User: How does a nanobody hold a patch of beta sheet where greasy side chains lie right beside charged ones? It has to cover the first kind without stranding the second. The target is the DUF5629 domain-containing protein from Pseudomonas saxonica.

Target: MSESNQTLRATLETSDMVVIDGLYAFDFSMDEKGLFIIAMEGRVEKRWNFTAAQIEAAVFNDQLQSWLLNGDAGEHRLVCSNAFTGNNNDEESEVADEA

Starting nanobody: DVQLVESGGGLVQPGGSLRLSCAASGDGSLIYIYGWYRQAPGKQRELVATISKSGITRYADSVKGRFTISRDNAKNTVYLQMNSLRPEDTAVYYCNAGQKEGNRISDIYWGQGTLVTVSS

Co-folded model of the target and the binder:
């Protein structure tokens, strides 16, 4: 039946923050072509690019409470979070999360 | 090229407040996003908060509800208001700034840091 929050794409559209492999994102953006994430590991810039196909293949792991996403360099864990509850409902909150 | 200078660090008692500032000079009109990071002795530098040019703020869980990031675009300055400070907030605080080229962050600039010590 309905699968309103089963996909990583839908989840990312409502996420405020993304944590990839334990690293808080400095910035992330998503469009129809893919997902780009940049984070700092200490002083080192880490950058990830995931294709639309890789995003669509992601699965949510209930035990880890995170998305498992396979990229070119292997599997990554994404935690998508919402910093605030309530009325995130516009273009400015396209990266809001869903709990 | 962008240069960042932090200020406002110091010694404060637990429960106190401090406001950090980070002034950007050079080509600051191209800054897309500012961030605050901190590094405690023996630890890696970690994200505290970010603010985009459209004003979207994001926080690490450890500081939500206590810290507030803001920016003044006319002054090319980012601020971090730190309330309810705890000894575990003791660290060197660094600001950074990211420029965007196309749809990607192209360059990231760092300040030299300002020390915050929370101790009684």
């Amino acid at each position: 039946m309905s699968e309103s929050n089963q996909t990583l794409r839908a989840t990312l559209e409502t996420s405020d923050m993304v944590v990839i492999d334990g690293l808080y994102a400095f910035d992330f953006s998503m469009d129809e072509k893919g997902l780009f994430i940049i984070a700092m590991e200490g002083r080192v810039e880490k950058r990830w690019n995931f294709t639309a196909a890789q995003i669509e293949a992601a699965v949510f792991n209930d035990q880890l409470q995170s998305w498992l996403l396979n990229g070119d360099a292997g599997e990554h864990r994404l935690v998508c979070s919402n910093a605030f509850t309530g009325n995130n409902n516009d273009e400015e909150s396209e990266v809001a999360d869903e709990a | 090229d962008v240069q960042l200078v932090e200020s406002g660090g110091g010694l404060v008692q637990p429960g106190g407040s401090l406001r950090l500032s980070c002034a950007a000079s050079g080509d600051g009109s191209l800054i897309y996003i500012y961030g605050w990071y901190r590094q405690a002795p023996g630890k890696q530098r970690e994200l505290v908060a970010t603010i985009s040019k459209s004003g979207i703020t994001r926080y690490a869980d450890s500081v939500k509800g206590r810290f507030t990031i803001s920016r003044d675009n006319a002054k090319n300055t980012v601020y971090l208001q730190m309330n309810s400070l705890r000894p575990e907030d003791t660290a060197v605080y660094y600001c950074n700034a990211g420029q965007k080229e196309g749809n990607r962050i192209s360059d990231i600039y760092w300040g030299q840091g300002t020390l915050v010590t929370v101790s009684s």

Reply: Every verdict on binding here comes from a prediction, and the structures too are computed, not measured. Numbering runs sequentially along each chain, with no antibody scheme.

At the start, binder Ile33, Tyr37, Thr50, Asn96 and Ile108 gather around target Phe26. The nanobody's framework covers target Tyr24 and Met40, its CDR2 loop reaches Asp16 and Asp27, and its CDR3 loop lies against Phe36, Ile38 and Arg47.

User: Binder Ile108, in CDR3, rests on target Phe26 and Glu45. Can you tell me if I108Y makes this a weaker binder?

Reply: Yes, it is predicted to be far weaker. The variant has no reliable pose, so its contacts are unknown. Tyrosine's rigid ring is probably too bulky for the space beside target Phe26. The starting design remains the running best.

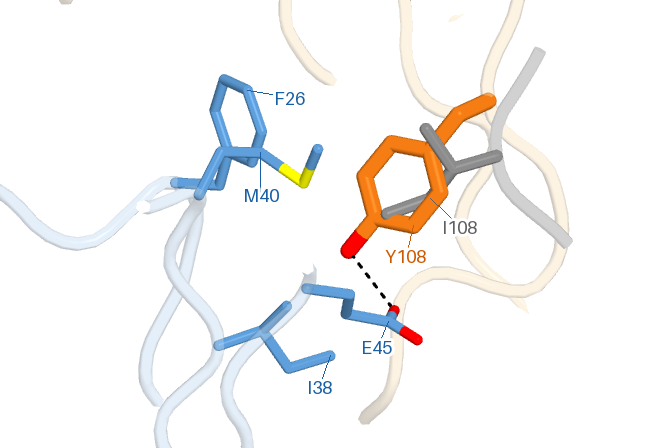
I108Y is shown with the old side chain gray, the new one orange, and target Phe26, Ile38, Met40 and Glu45 blue. These views use one predicted model apiece and draw its polar contacts as dashes; a bond that most other predictions lack is treated as absent in the text.

User: Binder Tyr34 in CDR1 grazes target Phe26. In CDR3, Asn103 skims target Ser29 and Asp31, while Ile105 contacts Asp27 and Ile38 and makes a backbone hydrogen bond to Arg47. With Y34I, N103Q and I105L, would binding suffer?

Reply: Yes, predicted binding suffers badly, and no dependable complex emerges. Leucine branches differently from isoleucine and may fit poorly, but either accompanying swap could be responsible.

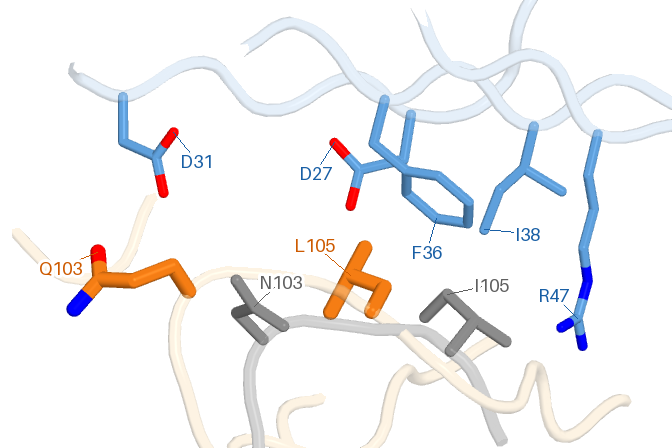
I105L and N103Q appear with target Asp27, Asp31, Phe36, Ile38 and Arg47.

User: Binder Tyr34 and Gly35 in CDR1 both brush target Phe26, and Ile56 in CDR2 has no lasting contact. After Y34R, G35R and I56L, does binding go down?

Reply: Yes, it drops sharply in the prediction, leaving the placement uncertain. Two long, charged side chains plausibly crowd the surface around target Phe26 or disturb the nanobody's own fold.

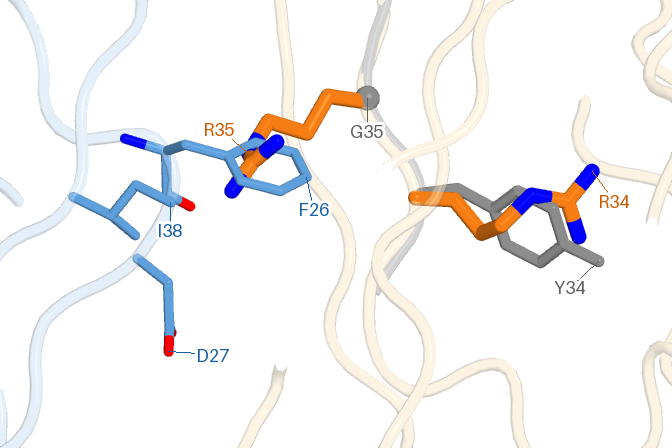
G35R and Y34R are overlaid on the earlier pose beside target Phe26, Asp27 and Ile38.

User: Binder Tyr32 in CDR1 lightly touches target Asp27, Gly35 brushes target Phe26, and Thr50 in CDR2 sits against that ring. Might Y32F, G35R and T50I bind more poorly?

Reply: Yes, much poorer binding is expected, with no trustworthy pose. G35R features in both this loss and the previous one, which suggests little room there, though neither step isolates it.

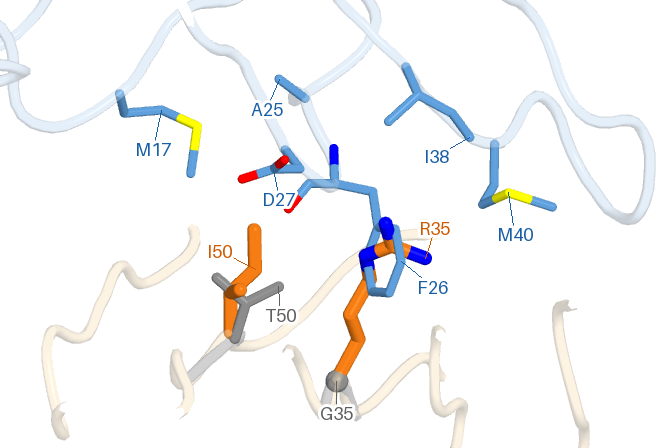
G35R and T50I are overlaid on the earlier pose near target Met17, Phe26, Asp27 and Met40.

User: Binder Arg58 in CDR2 lies against target Asp16 and Met17, hydrogen-bonds to the Asp16 backbone and forms a salt bridge with Asp27. Binder Thr50 meets target Phe26, and Ile105 meets Asp27, Ile38 and Arg47. Would T50I, R58K and I105V bind any differently from the running best?

Reply: Yes, far more weakly by prediction. With no settled pose, contacts cannot explain it. Isoleucine may crowd target Phe26, or lysine may fail to reproduce arginine's hydrogen bonding.

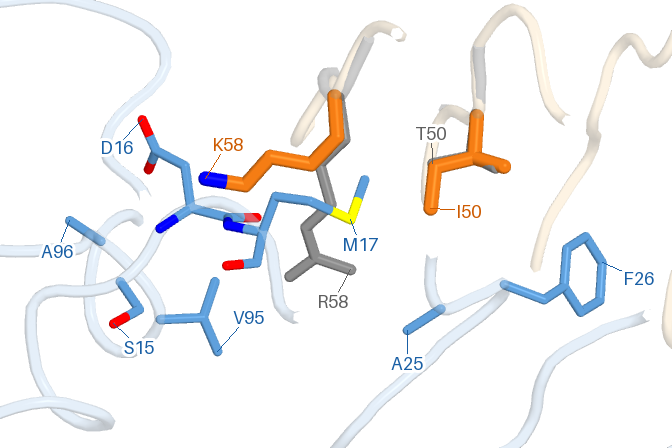
R58K and T50I are overlaid on the earlier pose near target Asp16, Met17 and Phe26.

User: In CDR3, binder Arg104 leans on target Phe36 and hydrogen-bonds to Asn49. Binder Ile105 and Ile108 cover target Ile38 and Phe26. Do R104L, I105K and I108R improve binding?

Reply: No, they make computed binding much worse, and the nanobody finds no clear position. A likely cost is putting charges where two isoleucines cover nonpolar surface, since burying a charge strips away its water.

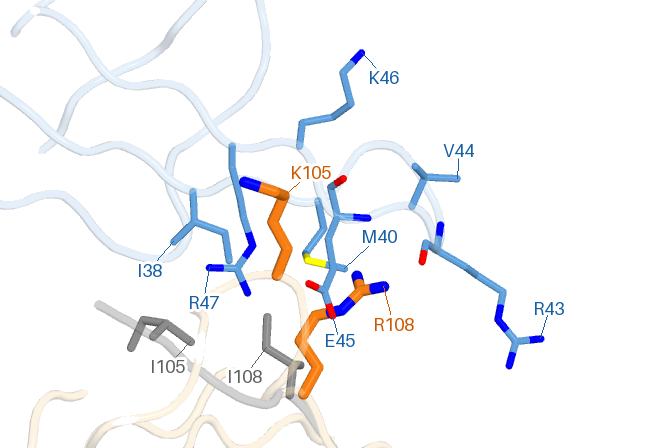
I108R and I105K are overlaid on the earlier pose near target Ile38, Met40, Glu45 and Arg47.

User: Binder Ile33 in CDR1 presses on target Phe26, Ser54 in CDR2 has no stable partner, and Arg104 holds target Phe36 and Asn49. I wonder whether I33K, S54L and R104I make a weaker binder.

Reply: Yes, the prediction is weaker. The pose shifts, with binder Lys33 contacting target Phe26, hydrogen-bonding to its backbone and pairing with Asp27. Binder Tyr32 also gains a hydrogen bond to Asp27. However, Leu54 and Ile104 only graze target Glu91 and Arg47, respectively, and binder Ile108 leaves target Glu45. Those weak contacts and the loss of Arg104's interactions may outweigh the new salt bridge.

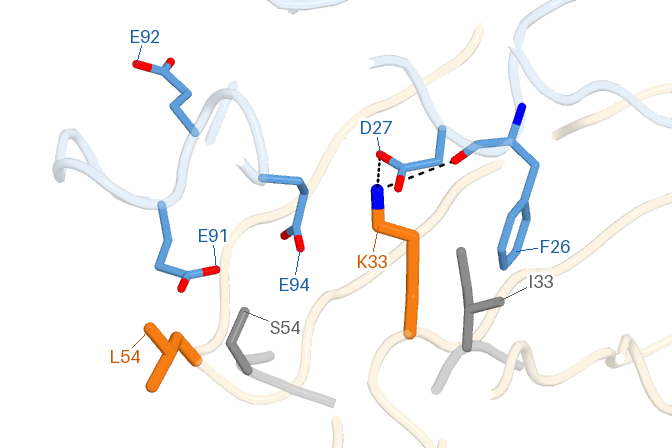
I33K and S54L appear with target Phe26, Asp27, Glu91, Glu92 and Glu94.

User: Binder Arg58 bridges to target Asp27, while Ile105 and Ile108 cover target Ile38 and Phe26. If R58F, I105Q and I108W were made, would binding suffer?

Reply: Yes, modelled binding suffers severely, with no credible pose. Tryptophan at 108 may pose the same size problem as tyrosine, although the other swaps cloud that reading. The starting design is still the running best.

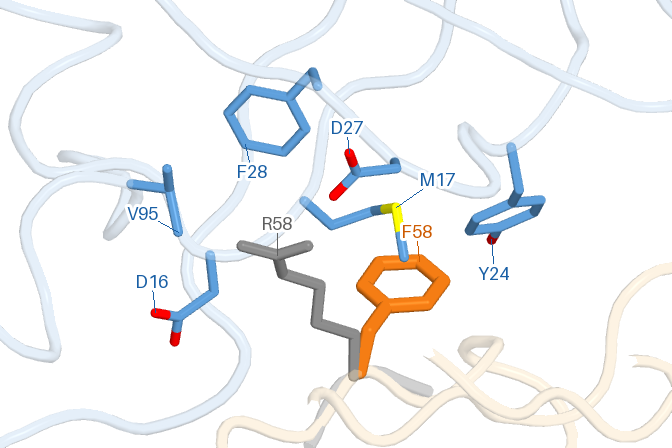
R58F is overlaid on the earlier pose near target Asp16, Met17, Tyr24 and Asp27.

User: Binder Tyr32 skims target Asp27, Ile105 meets Asp27, Ile38 and Arg47, and Ile108 meets Phe26 and Glu45. After Y32D, I105V and I108V, does binding go down?

Reply: No, predicted binding goes up, and this becomes the running best. Binder Val105 keeps its predecessor's contacts and adds target Phe26, Val108 sits against target Met40 and Glu45, and Asp32 has no lasting partner. Binder Lys64 gains contact with target Phe84, and binder Lys100 forms a salt bridge with Asp27.

The smaller valines may let CDR3 settle more comfortably. No single swap can take the credit, and I105V also appears in an earlier losing combination.

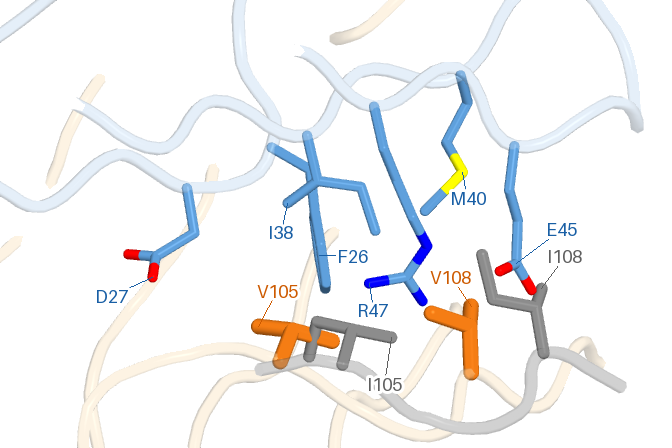
I105V and I108V appear with target Phe26, Asp27, Ile38, Met40, Glu45 and Arg47.

User: In CDR2, binder Ile56 has no regular contact, and Tyr59 brushes target Met17, Tyr24 and Phe84. Binder Gly98 in CDR3 just reaches target Phe26. Might I56S, Y59G and G98L bind more poorly?

Reply: Yes, far poorer binding is expected, and the pose is unresolved. Removing the tyrosine may loosen CDR2, while leucine may crowd target Phe26. The running best stands.

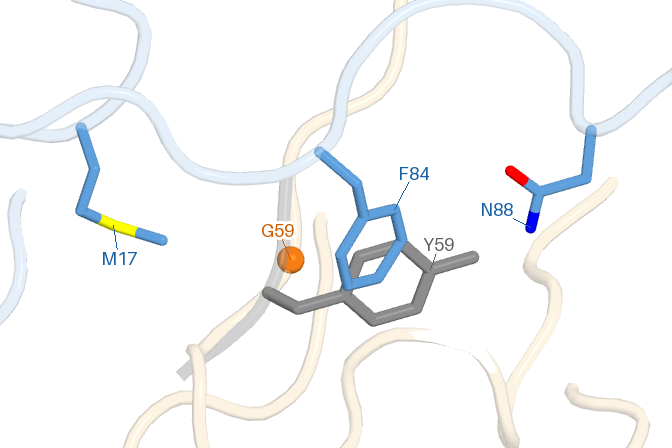
Y59G appears with target Met17, Phe84 and Asn88.

User: In CDR2, binder Ser52 has no steady partner and Thr57 grazes target Ala83. Lys100 in CDR3 pairs with target Asp27. Would S52K, T57A and K100Y bind any differently from the running best?

Reply: Yes, more strongly in the prediction, so all three carry forward. The pose shifts, and binder Lys52 takes over the salt bridge to target Asp27, while Tyr100 lies against that aspartate and hydrogen-bonds to it. Binder Ala57 has no lasting contact, and Lys64 loses target Phe84. Engaging one carboxylate from two loops plausibly explains the gain.

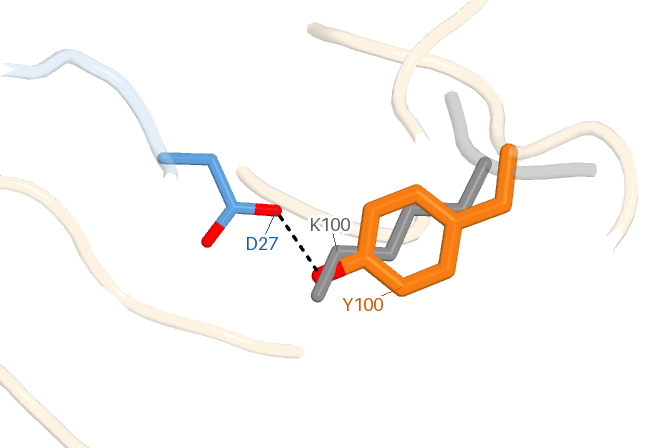
K100Y appears with target Asp27.

User: Binder Ile33 now contacts target Phe26 and Asp27, and Tyr34 brushes Phe26. Binder Val105 touches both, plus target Ile38 and Arg47. Do I33M, Y34V and V105E improve binding?

Reply: No, predicted binding is much worse, with no convincing pose, so the swaps are dropped. Glutamate would bring a negative charge beside target Asp27 and nonpolar Ile38, a probable mismatch, though the CDR1 swaps may contribute.

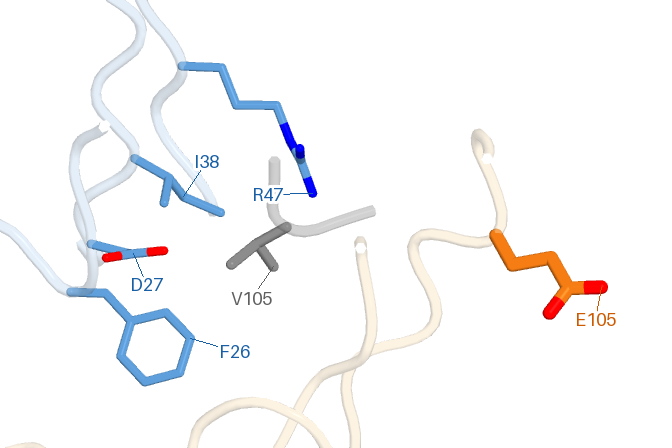
V105E is overlaid on the earlier pose beside target Phe26, Asp27, Ile38 and Arg47.

User: Binder Arg58 now rests on target Asp16 and Phe28 and hydrogen-bonds to the Asp16 backbone. Can you tell me if R58A makes a weaker binder?

Reply: It is in fact predicted to be stronger, and it becomes the running best. Binder Ala58 fits against target Asp16 and Met17, and framework Leu47 also gains contact with Met17. This swap stands alone, so the gain is its own. Arginine no longer bridges to target Asp27 by this step, and its bulk may cost more than its hydrogen bond returns.

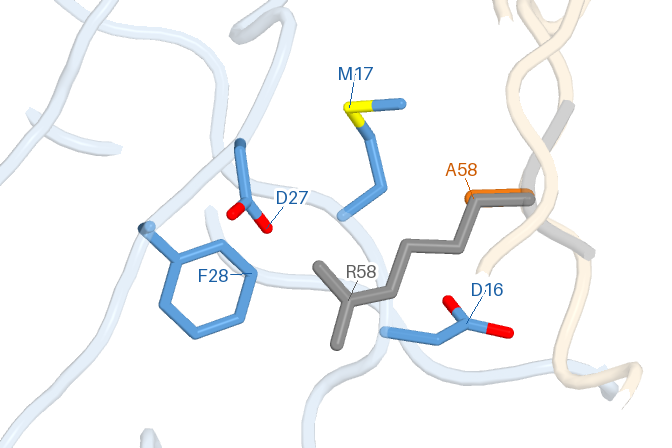
R58A appears with target Asp16, Met17, Asp27 and Phe28.

User: Binder Ile31 in CDR1 and Gln99 in CDR3 have no consistent contacts, while Asn103 makes a backbone hydrogen bond to target Ser29. With I31V, Q99I and N103G, would binding suffer?

Reply: No, it is predicted to hold steady. Binder Val31 and Ile99 stay unengaged, and Gly103 only brushes target Ser29, suggesting that the lost bond matters little. The running best is unchanged.

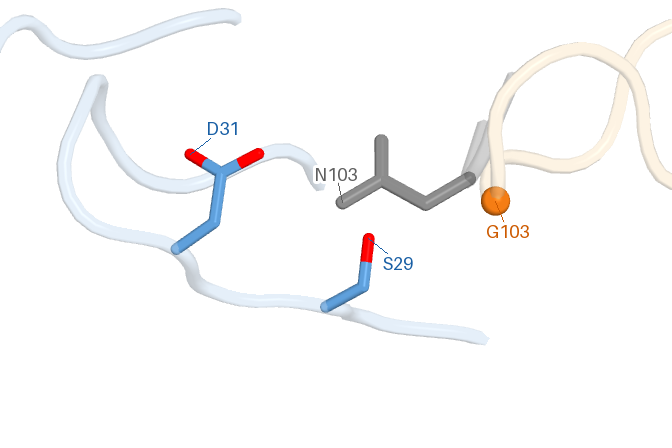
N103G appears with target Ser29 and Asp31.

User: Binder Ser106 in CDR3 makes a backbone hydrogen bond to target Arg47. After S106R, does binding go down?

Reply: No, computed binding stays level, and the swap is not kept. Binder Arg106 makes the same bond, presumably because a backbone contact needs no particular side chain.

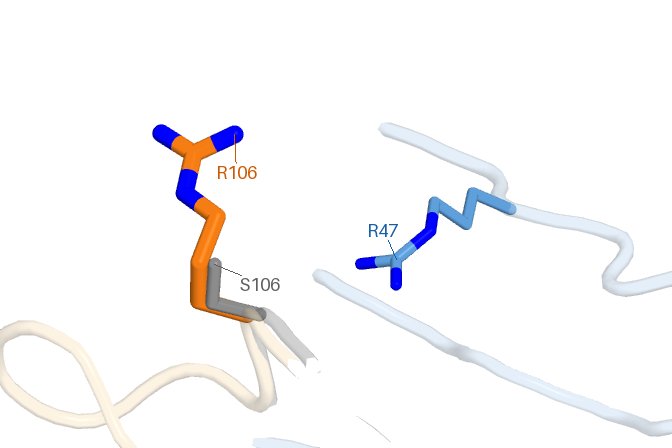
S106R appears with target Arg47.

User: Might S106D, putting the opposite charge on that same backbone partner of target Arg47, bind more poorly?

Reply: No, similar binding is expected. Binder Asp106 also keeps the backbone bond. Since neither charge matters, the side chain probably points toward water. Serine stays.

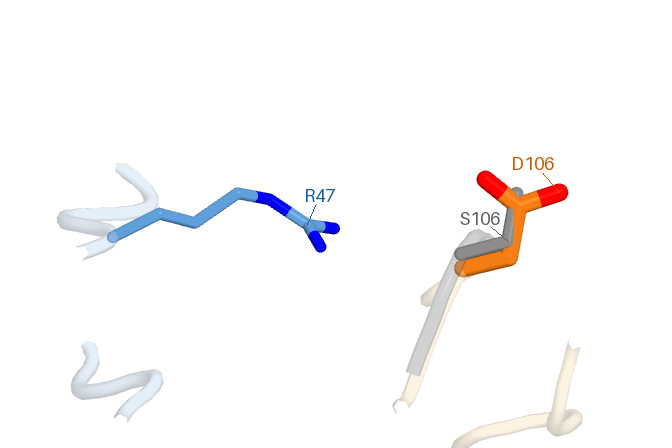
S106D appears with target Arg47.

User: Binder Glu101 in CDR3 has no persistent contact with the target. Does E101A improve binding?

Reply: No, the prediction is roughly neutral. Alanine finds no partner either, so the position probably contributes little, and the running best stands.

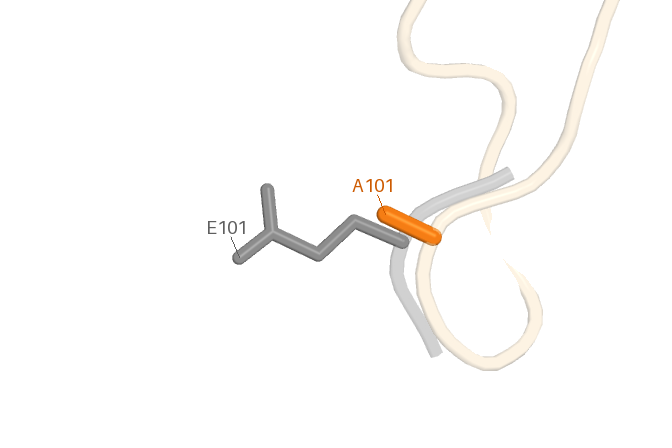
E101A is shown with no target residue close enough to draw.

User: Which design comes out best overall?

Reply: The one carrying Y32D, S52K, T57A, R58A, K100Y, I105V and I108V. It is predicted to bind far better than the start, with a confidently modelled interface.

Final nanobody: DVQLVESGGGLVQPGGSLRLSCAASGDGSLIDIYGWYRQAPGKQRELVATIKKSGIAAYADSVKGRFTISRDNAKNTVYLQMNSLRPEDTAVYYCNAGQYEGNRVSDVYWGQGTLVTVSS

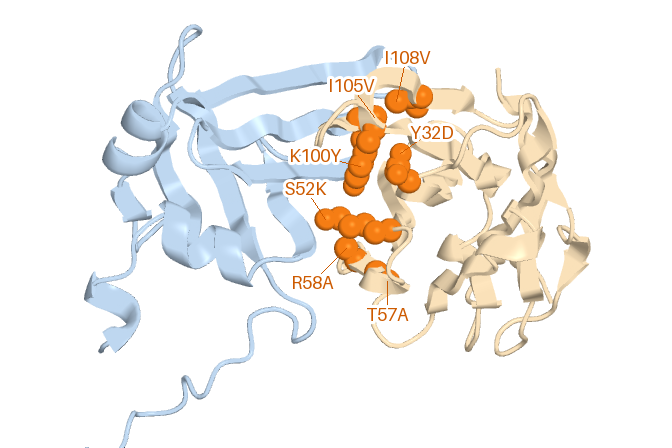
The whole final complex shows the target in pale blue, the binder in pale orange, and side chains that differ from the start as orange spheres.

User: What does this target want from a binder?

Reply: The predictions favor a snug, uncharged surround for target Phe26, supplied by binder Ile33, Tyr37, Thr50, Asn96 and Val105. The framework extends that surface, with Tyr37 and Trp110 on target Met40 and Leu47 on target Met17 and Tyr24. Compact nonpolar side chains suit binder positions 105 and 108, and binder Arg104 is retained against target Phe36 and Asn49.

For target Asp27, they favor a positive charge and a hydrogen-bond donor, here binder Lys52 and Tyr100. With those in place, a small residue is preferred at binder position 58. Binder positions 31, 99, 101, 103 and 106 tolerate the swaps tried.

The clearest thing to avoid is a large ring at binder position 108. The predictions also disfavor charges at 105, bulk in place of binder Gly35 or Gly98, and removal of Tyr34 or Tyr59, though those warnings rest on combined swaps.